# Mutating a nanobody against bacterial phosphoribosylglycinamide formyltransferase 1

The residue that stood out at this site was a methionine near the target's C-terminus, surrounded by side chains from the nanobody's framework and CDR2. The target was bacterial phosphoribosylglycinamide formyltransferase 1, an enzyme of purine biosynthesis. Nothing here was measured: every structure and every effect on binding was computed.

Target sequence: MVLKKPFNICVFSSGGGGNFQSLLDHQPSIGYSITQLICDRECGAVERANRHAVPVAVVTRGEDDQDSFFERIERHIPQDSDLLVLAGFMPILPKAFCSRWSGMIINTHPSLLPKYGGKGMYGVRVQEAVLANSETRAGCTVHFVTEVIDGGAIILQSSIEVRPHESAWDLGGRVFLEENKLLPQAIKKLMDTMPVK

Starting nanobody: QVQLQESGGGLVQAGGSLRLSCTTSGRTSDIWAMSWFRQAPGEEREFVGAIILGSGKTYYADSVKGRFTISRDNAKNTFYLQMNSLKTEDTAVYYCAATVLRSGSPDGLERYWGQGTQVTVSS

Co-folded model of the target and the binder:
């Protein structure tokens, strides 16, 4: 029996798991393997993982400081992981964690970085800022995570046109659909530097 | 930016061993992965193996698995391809490549190639 070494991803989520579901859906066509889901709370992503027989760990913060919390999380990250994928993961990664996993963490952000990134720019607030500045284009970015919030190397971006009189919620929904498409493609781009098949 | 130089190629008998080196210089801290490729005359360039620097995880093409090993020496900024049990079909020009991360660019991944080193395996 010849065993192939798959490109393994460990996914992090805090919410309903729409980005996680997109990763599950693209797994057969792109060829990465989702080996673990880690959540900081009970959430919709957990149910998606159970439905698809993906191992899941729910690691709640409790009374831990941030570094102790992430030390407990790290115990659940498979040793053969190639990439840690933040898919709607709410906790902020401490500097020590970012350093230990340097070059291995990616995230999706609902703007055309470097625009509308940084502290306080999350969720619908991003699209509110986009609309308040009368931008004609919106979009999303998949990037490597460093200790600098939203400042790591960009893997892929996708741009969409802002529609006339569009609400931040409507725009946010369209951007979210683009994020779902973009995240699996960013992983494919990394895998294509190492065509293991 | 990043410069790559291969060395260690040459003529070797089938069944023998050879170690290729890829010395990196420039902005080497931004390298995400190092790869080896090879190209025989009249053929397309073919993946041989890679190492992801963050995890240390290595990947190999099926044709070389178990015979070739990638390793690194951070002190010398050098990556190695140890080739054992060489076959005549391993004859090719071998290239190292670096996938480099760029901040502040819409396309933050860039690939750099070495000039190549010839490996010839005689029967």
């Amino acid at each position: 029996m010849v065993l192939k070494k798959p490109f393994n991803i460990c996914v992090f989520s805090s919410g309903g798991g729409g980005n996680f579901q997109s990763l599950l859906d693209h797994q057969p066509s792109i060829g990465y393997s989702i080996t673990q889901l880690i959540c900081d709370r009970e959430c919709g992503a957990v149910e998606r993982a159970n439905r698809h027989a993906v191992p899941v760990a729910v690691v709640t913060r409790g009374e831990d400081d941030q570094d102790s919390f992430f030390e407990r999380i790290e115990r659940h990250i498979p040793q053969d992981s190639d990439l840690l994928v933040l898919a709607g993961f709410m906790p902020i990664l401490p500097k020590a964690f970012c350093s230990r996993w340097s070059g291995m963490i990616i995230n999706t952000h609902p703007s055309l970085l470097p625009k509308y990134g940084g502290k306080g720019m999350y969720g619908v607030r991003v699209q509110e800022a986009v609309l308040a500045n009368s931008e004609t284009r919106a979009g999303c970015t998949v990037h490597f995570v460093t200790e600098v919030i939203d400042g790591g190397a960009i893997i892929l971006q996708s741009s969409i046109e802002v529609r006339p009189h569009e609400s931040a919620w409507d725009l946010g929904g369209r951007v979210f659909l683009e994020e779902n498409k973009l995240l699996p493609q960013a992983i494919k781009k990394l895998m294509d530097t190492m065509p293991v098949k | 930016q990043v410069q790559l130089q291969e060395s260690g190629g040459g003529l070797v008998q089938a069944g023998g061993s050879l170690r290729l080196s890829c010395t990196t210089s420039g902005r080497t801290s931004d390298i995400w992965a190092m790869s080896w490729f090879r190209q025989a005359p009249g053929e397309e360039r073919e993946f041989v193996g890679a190492i992801i620097l963050g995890s240390g995880k290595t990947y190999y093409a099926d044709s070389v698995k178990g015979r070739f090993t990638i390793s690194r020496d951070n002190a010398k900024n050098t990556f190695y391809l140890q080739m054992n049990s060489l076959k005549t079909e391993d004859t090719a020009v071998y290239y190292c490549a670096a996938t480099v991360l760029r901040s502040g660019s819409p396309d933050g991944l860039e690939r750099y190639w070495g000039q190549g080193t010839q490996v010839t395996v005689s029967s």

Numbering runs sequentially along each chain and follows no antibody scheme. At the start, nanobody F47, A50, I52 and Y59 enclosed that methionine, M194. Nanobody W32 lay against target F144 and L190, while CDR3 reached target A153, I154, K189 and T193. A script chose the mutations, and each step was built on the running best.

## Step 1: Y59L+D107R

The complex with the nanobody bearing Y59L+D107R was predicted to be much looser than with the starting design. Nanobody Y59 had hydrogen-bonded to target D82 and touched K5, M194 and V196, while D107 in CDR3 had formed a salt bridge with target K189.

The variant could not be placed reliably. Leucine lacks the hydroxyl, and arginine could repel the lysine, so either mutation may have hurt. Neither was kept.

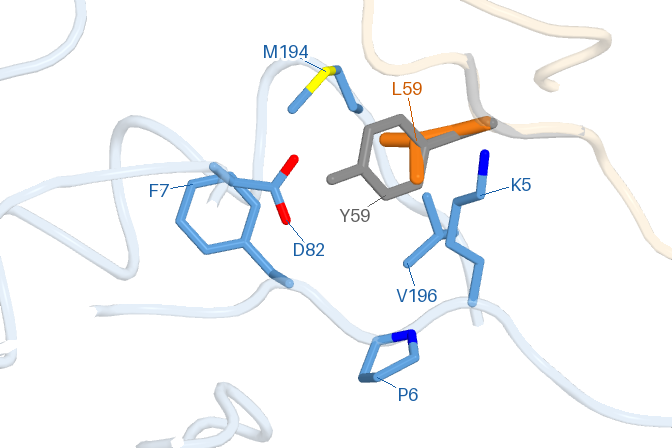
Y59L laid onto the earlier pose near target D82, M194 and V196, with the old side chain gray, the new one orange and target residues blue. Each close-up shows one of several predicted models, with close polar atoms joined by dashes; only those that persist from model to model count as bonds in the text.

## Step 2: T99H+L101V

T99H+L101V weakened predicted binding. In CDR3, T99 had rested on target T193, and L101 on target F144 and A153.

No dependable pose emerged. Histidine may have been too bulky, or valine too short to reach its hydrophobic partners, but the two were not tested separately. The starting design remained the running best.

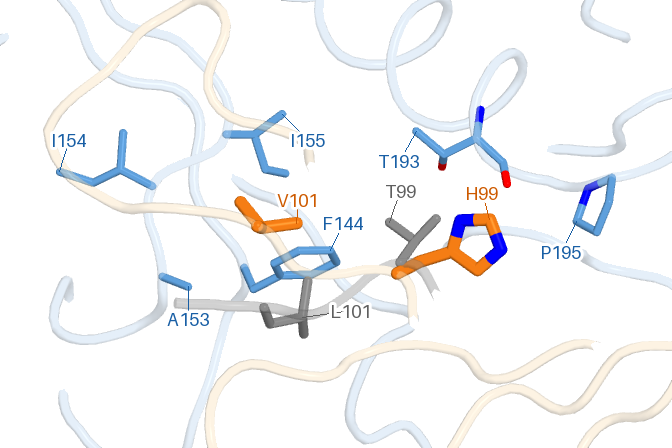
T99H+L101V with target F144, A153 and T193.

## Step 3: R102I+D107Y

The R102I+D107Y variant's affinity was estimated to be higher than that of the running best. Nanobody position 107 traded its salt bridge with target K189 for packing against I154 and Q157. Also in CDR3, R102 had only grazed the target, and I102 made no lasting contact.

The pose shifted too. In CDR2, I52 met target G103, S55 gained a backbone hydrogen bond with target S102, and K57 reached target M104. Nanobody A50 left target M194, D62 lost its salt bridge to target K4, and G108 lost its backbone bond to target I154. The tyrosine's broad ring looked the likelier contributor, though this step did not isolate it. Both mutations were carried forward.

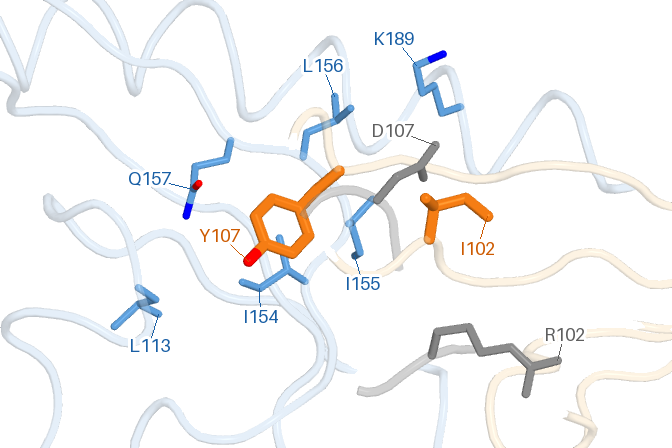
R102I+D107Y with target I154, Q157 and K189.

## Step 4: Y59K

The Y59K variant showed better computed binding. This CDR2 tyrosine had hydrogen-bonded to target D82 and leaned on M194. Lysine kept the methionine contact, formed a salt bridge with D82 and hydrogen-bonded to the backbone of target P6.

Nanobody K57 gave up its own bridge to D82 and its bond to the target S81 backbone, but joined nanobody S55 against target W101. Nanobody A50 returned to M194. Lysine probably suited position 59 because its hydrocarbon stem could lie along the methionine while its charged tip met the aspartate. Y59K was kept.

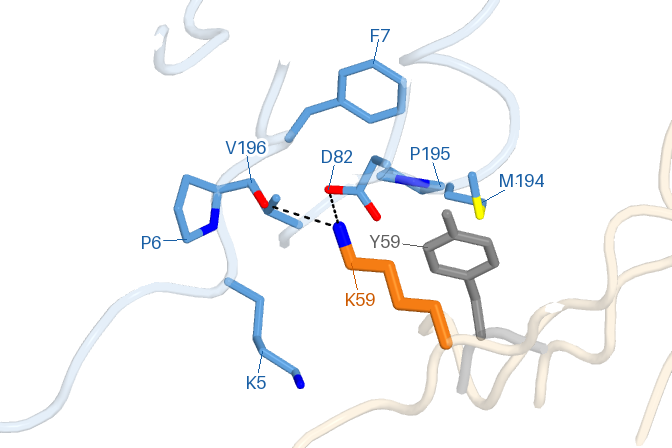
Y59K with target P6, D82 and M194.

## Step 5: W32T+R111H

With W32T+R111H, the modelled complex was likely far looser than with the running best. W32 in CDR1 had hydrogen-bonded to the target G103 backbone and covered F144, L190 and T193. R111 in CDR3 had bonded to the target D192 backbone and touched T193.

The prediction gave no trustworthy pose. Threonine could hardly fill the space of an indole ring, which made it the main suspect, although R111H may have contributed. The pair was discarded.

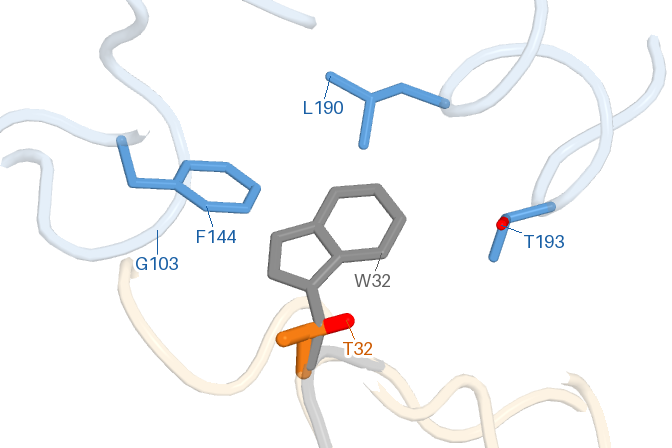
W32T laid onto the earlier pose, with target G103, F144, L190 and T193.

## Step 6: Y107L

Y107L sharply weakened predicted binding. The leucine still touched target I154, and its backbone hydrogen-bonded to target K189, but the tyrosine's contact with Q157 disappeared. Nanobody A50 also slipped off target M194.

Hydrophobicity alone was apparently insufficient here, perhaps because spanning I154 and Q157 took a longer, flatter side chain. Y107 stayed.

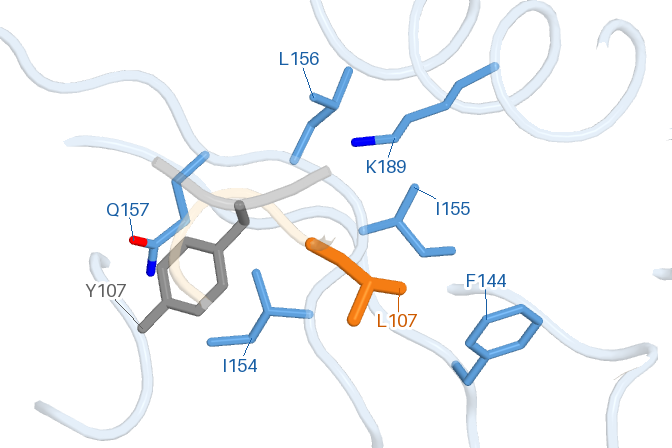
Y107L with target I154, Q157 and K189.

## Step 7: W32K+L109I

The estimated affinity of W32K+L109I fell far below that of the running best. Nanobody W32 and L109 had both contacted target L190, with the tryptophan also against F144 and T193, and the CDR3 leucine against K189.

The new contacts were too uncertain to read. A charge on this largely hydrophobic patch was plausibly costly, and isoleucine's branching near the backbone could also have disturbed the fit. Neither mutation was retained.

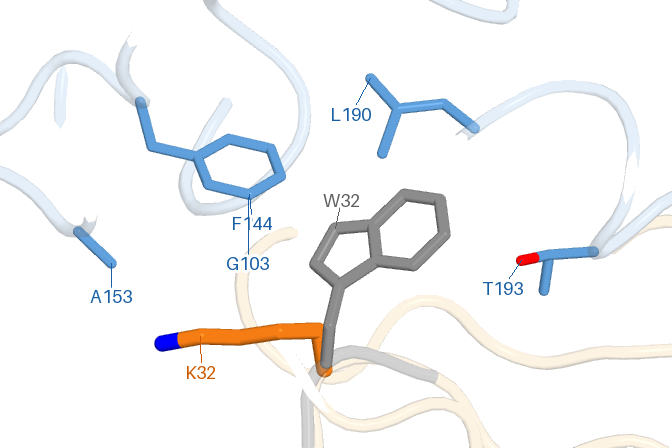
W32K laid onto the earlier pose, with target F144, L190 and T193.

## Step 8: S55D

The S55D variant showed much poorer modelled binding. S55 in CDR2 had nestled against target W101 and M104, its backbone hydrogen-bonded to that of S102.

No convincing pose was found for the aspartate. Such a close approach may have left too little room, or too little water, for a carboxylate. The serine was kept.

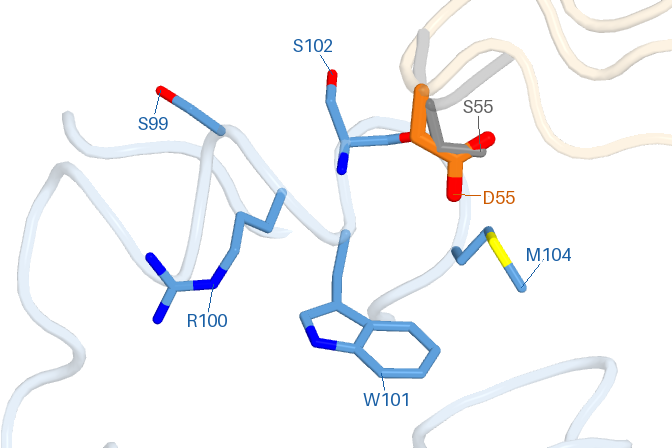
S55D laid onto the earlier pose, with target W101, S102 and M104.

## Step 9: K59Y+S103P

The complex carrying K59Y+S103P was expected to be much looser than with the running best. The restored tyrosine hydrogen-bonded to target D82 and touched M194 and V196, but the salt bridge and the bond to target P6 were gone. Nanobody position 103, in CDR3, made no stable contact as either serine or proline.

Nanobody F47 and A50 lost target M194, and W32 lost target T193. New packing on target P195 and V196 evidently did not compensate. The result agreed with step 4, though proline may have added a cost by constraining the loop. Both mutations were dropped.

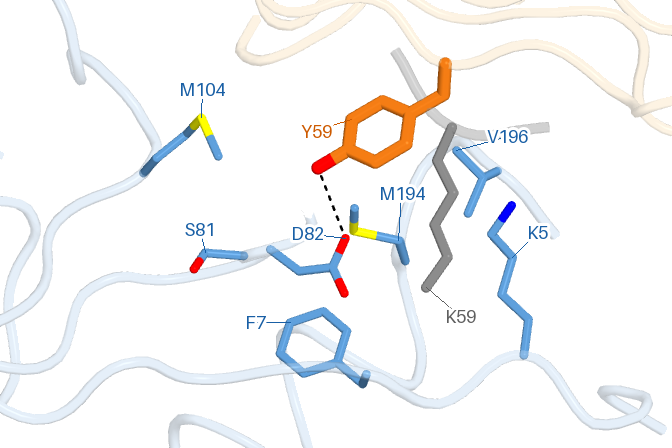
K59Y with target D82, M194 and V196.

## Step 10: K59F

K59F weakened computed binding. Where lysine had engaged target P6, D82 and M194, phenylalanine only brushed the area around D82 and M194. Nanobody F47 moved from target M194 to V196, and nanobody K57 left target W101.

A ring with no polar group had little to offer the aspartate, which supported the idea that charge mattered here. K59 remained.

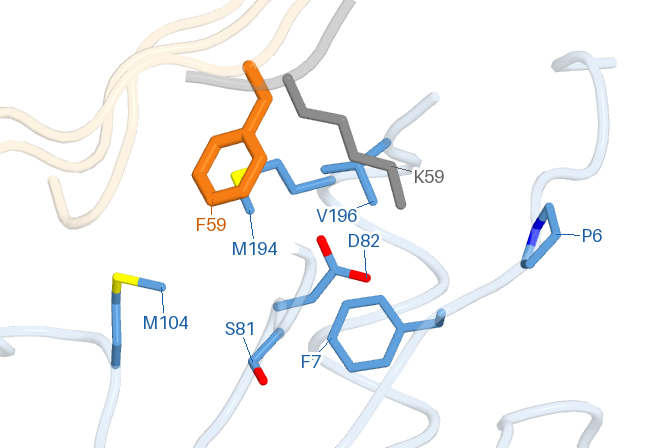
K59F with target P6, D82, M194 and V196.

## Step 11: Y107N

The Y107N variant's affinity was estimated to be lower than that of the running best. Asparagine hydrogen-bonded to target K189 but gave up the packing on I154 and Q157, while nanobody L101 picked up target A153.

A polar link to K189 seemed a poor exchange for the ring, so Y107 was retained. The contacts did not explain why asparagine cost less than leucine had.

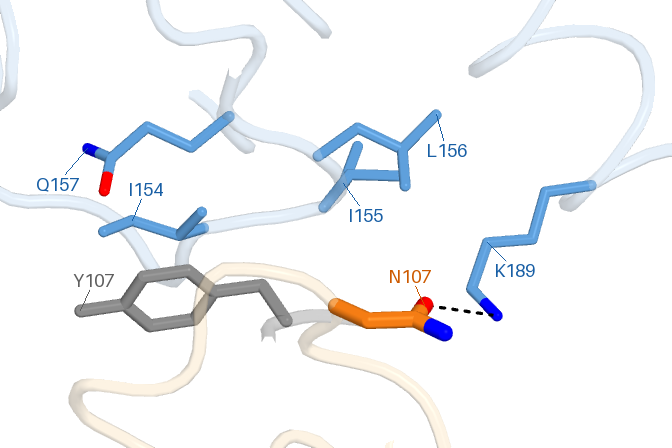
Y107N with target I154, Q157 and K189.

## Step 12: I102R+R111E

The I102R+R111E variant showed better predicted binding. Restoring nanobody R102 added only a glancing contact with target I154. Nanobody E111 merely skimmed target D192 and T193, where arginine had made a hydrogen bond and packed. Elsewhere, nanobody F47 gained target V196.

These contacts did not readily explain the gain. Redistributing charge across CDR3 may have helped, but neither mutation could be credited alone. Both entered the running best.

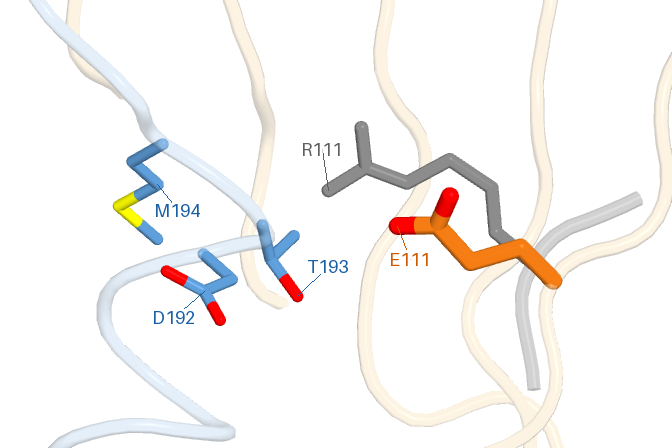
R111E with target D192, T193 and M194.

## Step 13: I52R

The complex with the I52R nanobody was predicted to be far looser than with the running best. I52 in CDR2 had fitted against target G103 and M194.

The variant did not settle into a credible pose. A long, charged arginine probably could not be accommodated where a compact hydrophobe had lain beside the methionine. The mutation was rejected.

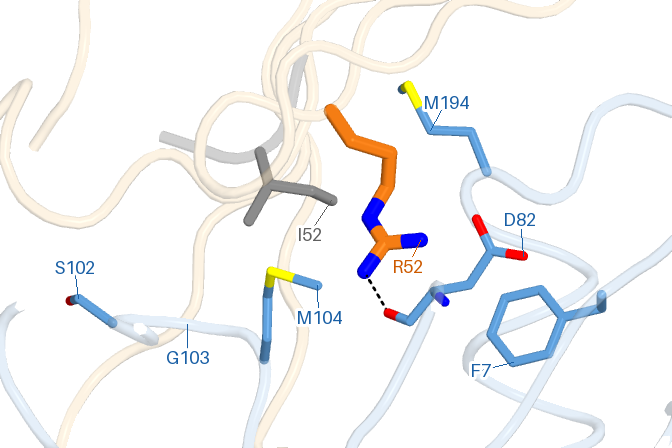
I52R with target D82, G103 and M194.

## Step 14: G54S+Y107D

G54S+Y107D greatly weakened modelled binding. G54 in CDR2 had scarcely reached target S102, whereas serine hydrogen-bonded to S102 and the G103 backbone. Nanobody D107 regained the salt bridge to target K189 and touched L156, but lacked the tyrosine's packing on I154 and Q157.

Nanobody P106 gained a backbone bond with target Q157 and L101 reached target A153, while S55 lost target M104. Polar groups must shed water to pair up, so the added bonds may not have repaid the lost packing. The blame could not be apportioned, and neither mutation was kept.

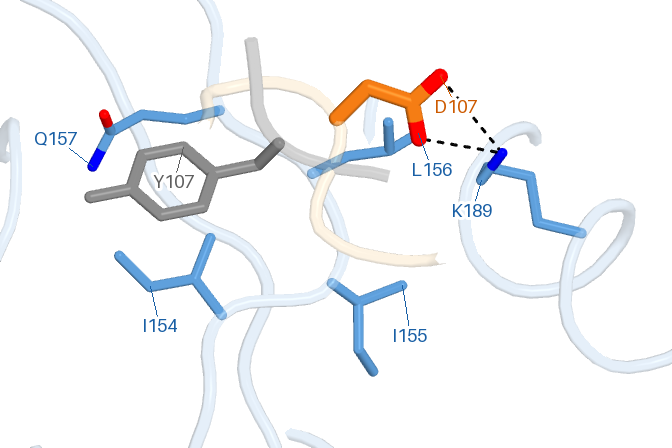
Y107D with target I154, L156, Q157 and K189.

## Step 15: K59Y+Y107D

The K59Y+Y107D variant's affinity was estimated to be far lower than that of the running best. These reversions removed both the lysine that bridged to target D82 and the ring that lay on target I154 and Q157.

No reliable pose remained to inspect, but the loss was consistent with the earlier steps at both positions. The running best was unchanged.

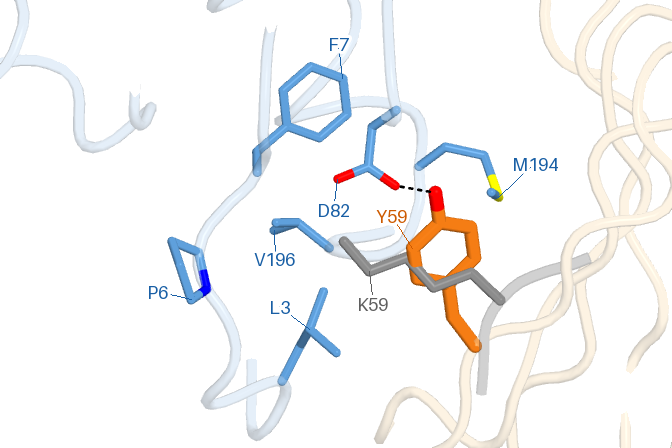
K59Y with target D82, M194 and V196.

## The final design and what the target wanted

The overall best came from step 12 and differed from the start by Y59K+D107Y+R111E. Its predicted binding was far better than the starting design's, with a moderately confident interface.

Final nanobody: QVQLQESGGGLVQAGGSLRLSCTTSGRTSDIWAMSWFRQAPGEEREFVGAIILGSGKTKYADSVKGRFTISRDNAKNTFYLQMNSLKTEDTAVYYCAATVLRSGSPYGLEEYWGQGTQVTVSS

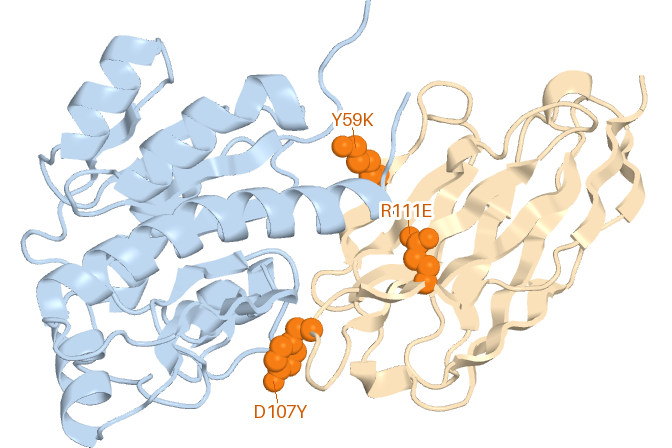
The final complex, with the target pale blue, the nanobody pale orange and the Y59K+D107Y+R111E side chains as orange spheres.

The predictions most clearly favored lysine at nanobody position 59, pairing with target D82 beside M194, and tyrosine at 107, spanning target I154 and Q157. They also favored keeping the hydrophobic I52 against target M194, alongside nanobody F47 and A50, and the small, neutral S55 against target W101 and M104.

Support for the remaining positions came only from paired mutations. It pointed to keeping the large aromatic W32 and the leucines at 101 and 109 over the target's F144 and L190 patch, with the small T99 on target T193. Nanobody E111 with R102 was favored, but neither carried much of the interface.

The changes to avoid, on these predictions, were aromatic residues at nanobody position 59, leucine or small polar residues at 107, arginine at 52, aspartate at 55, and probably small or charged replacements for W32.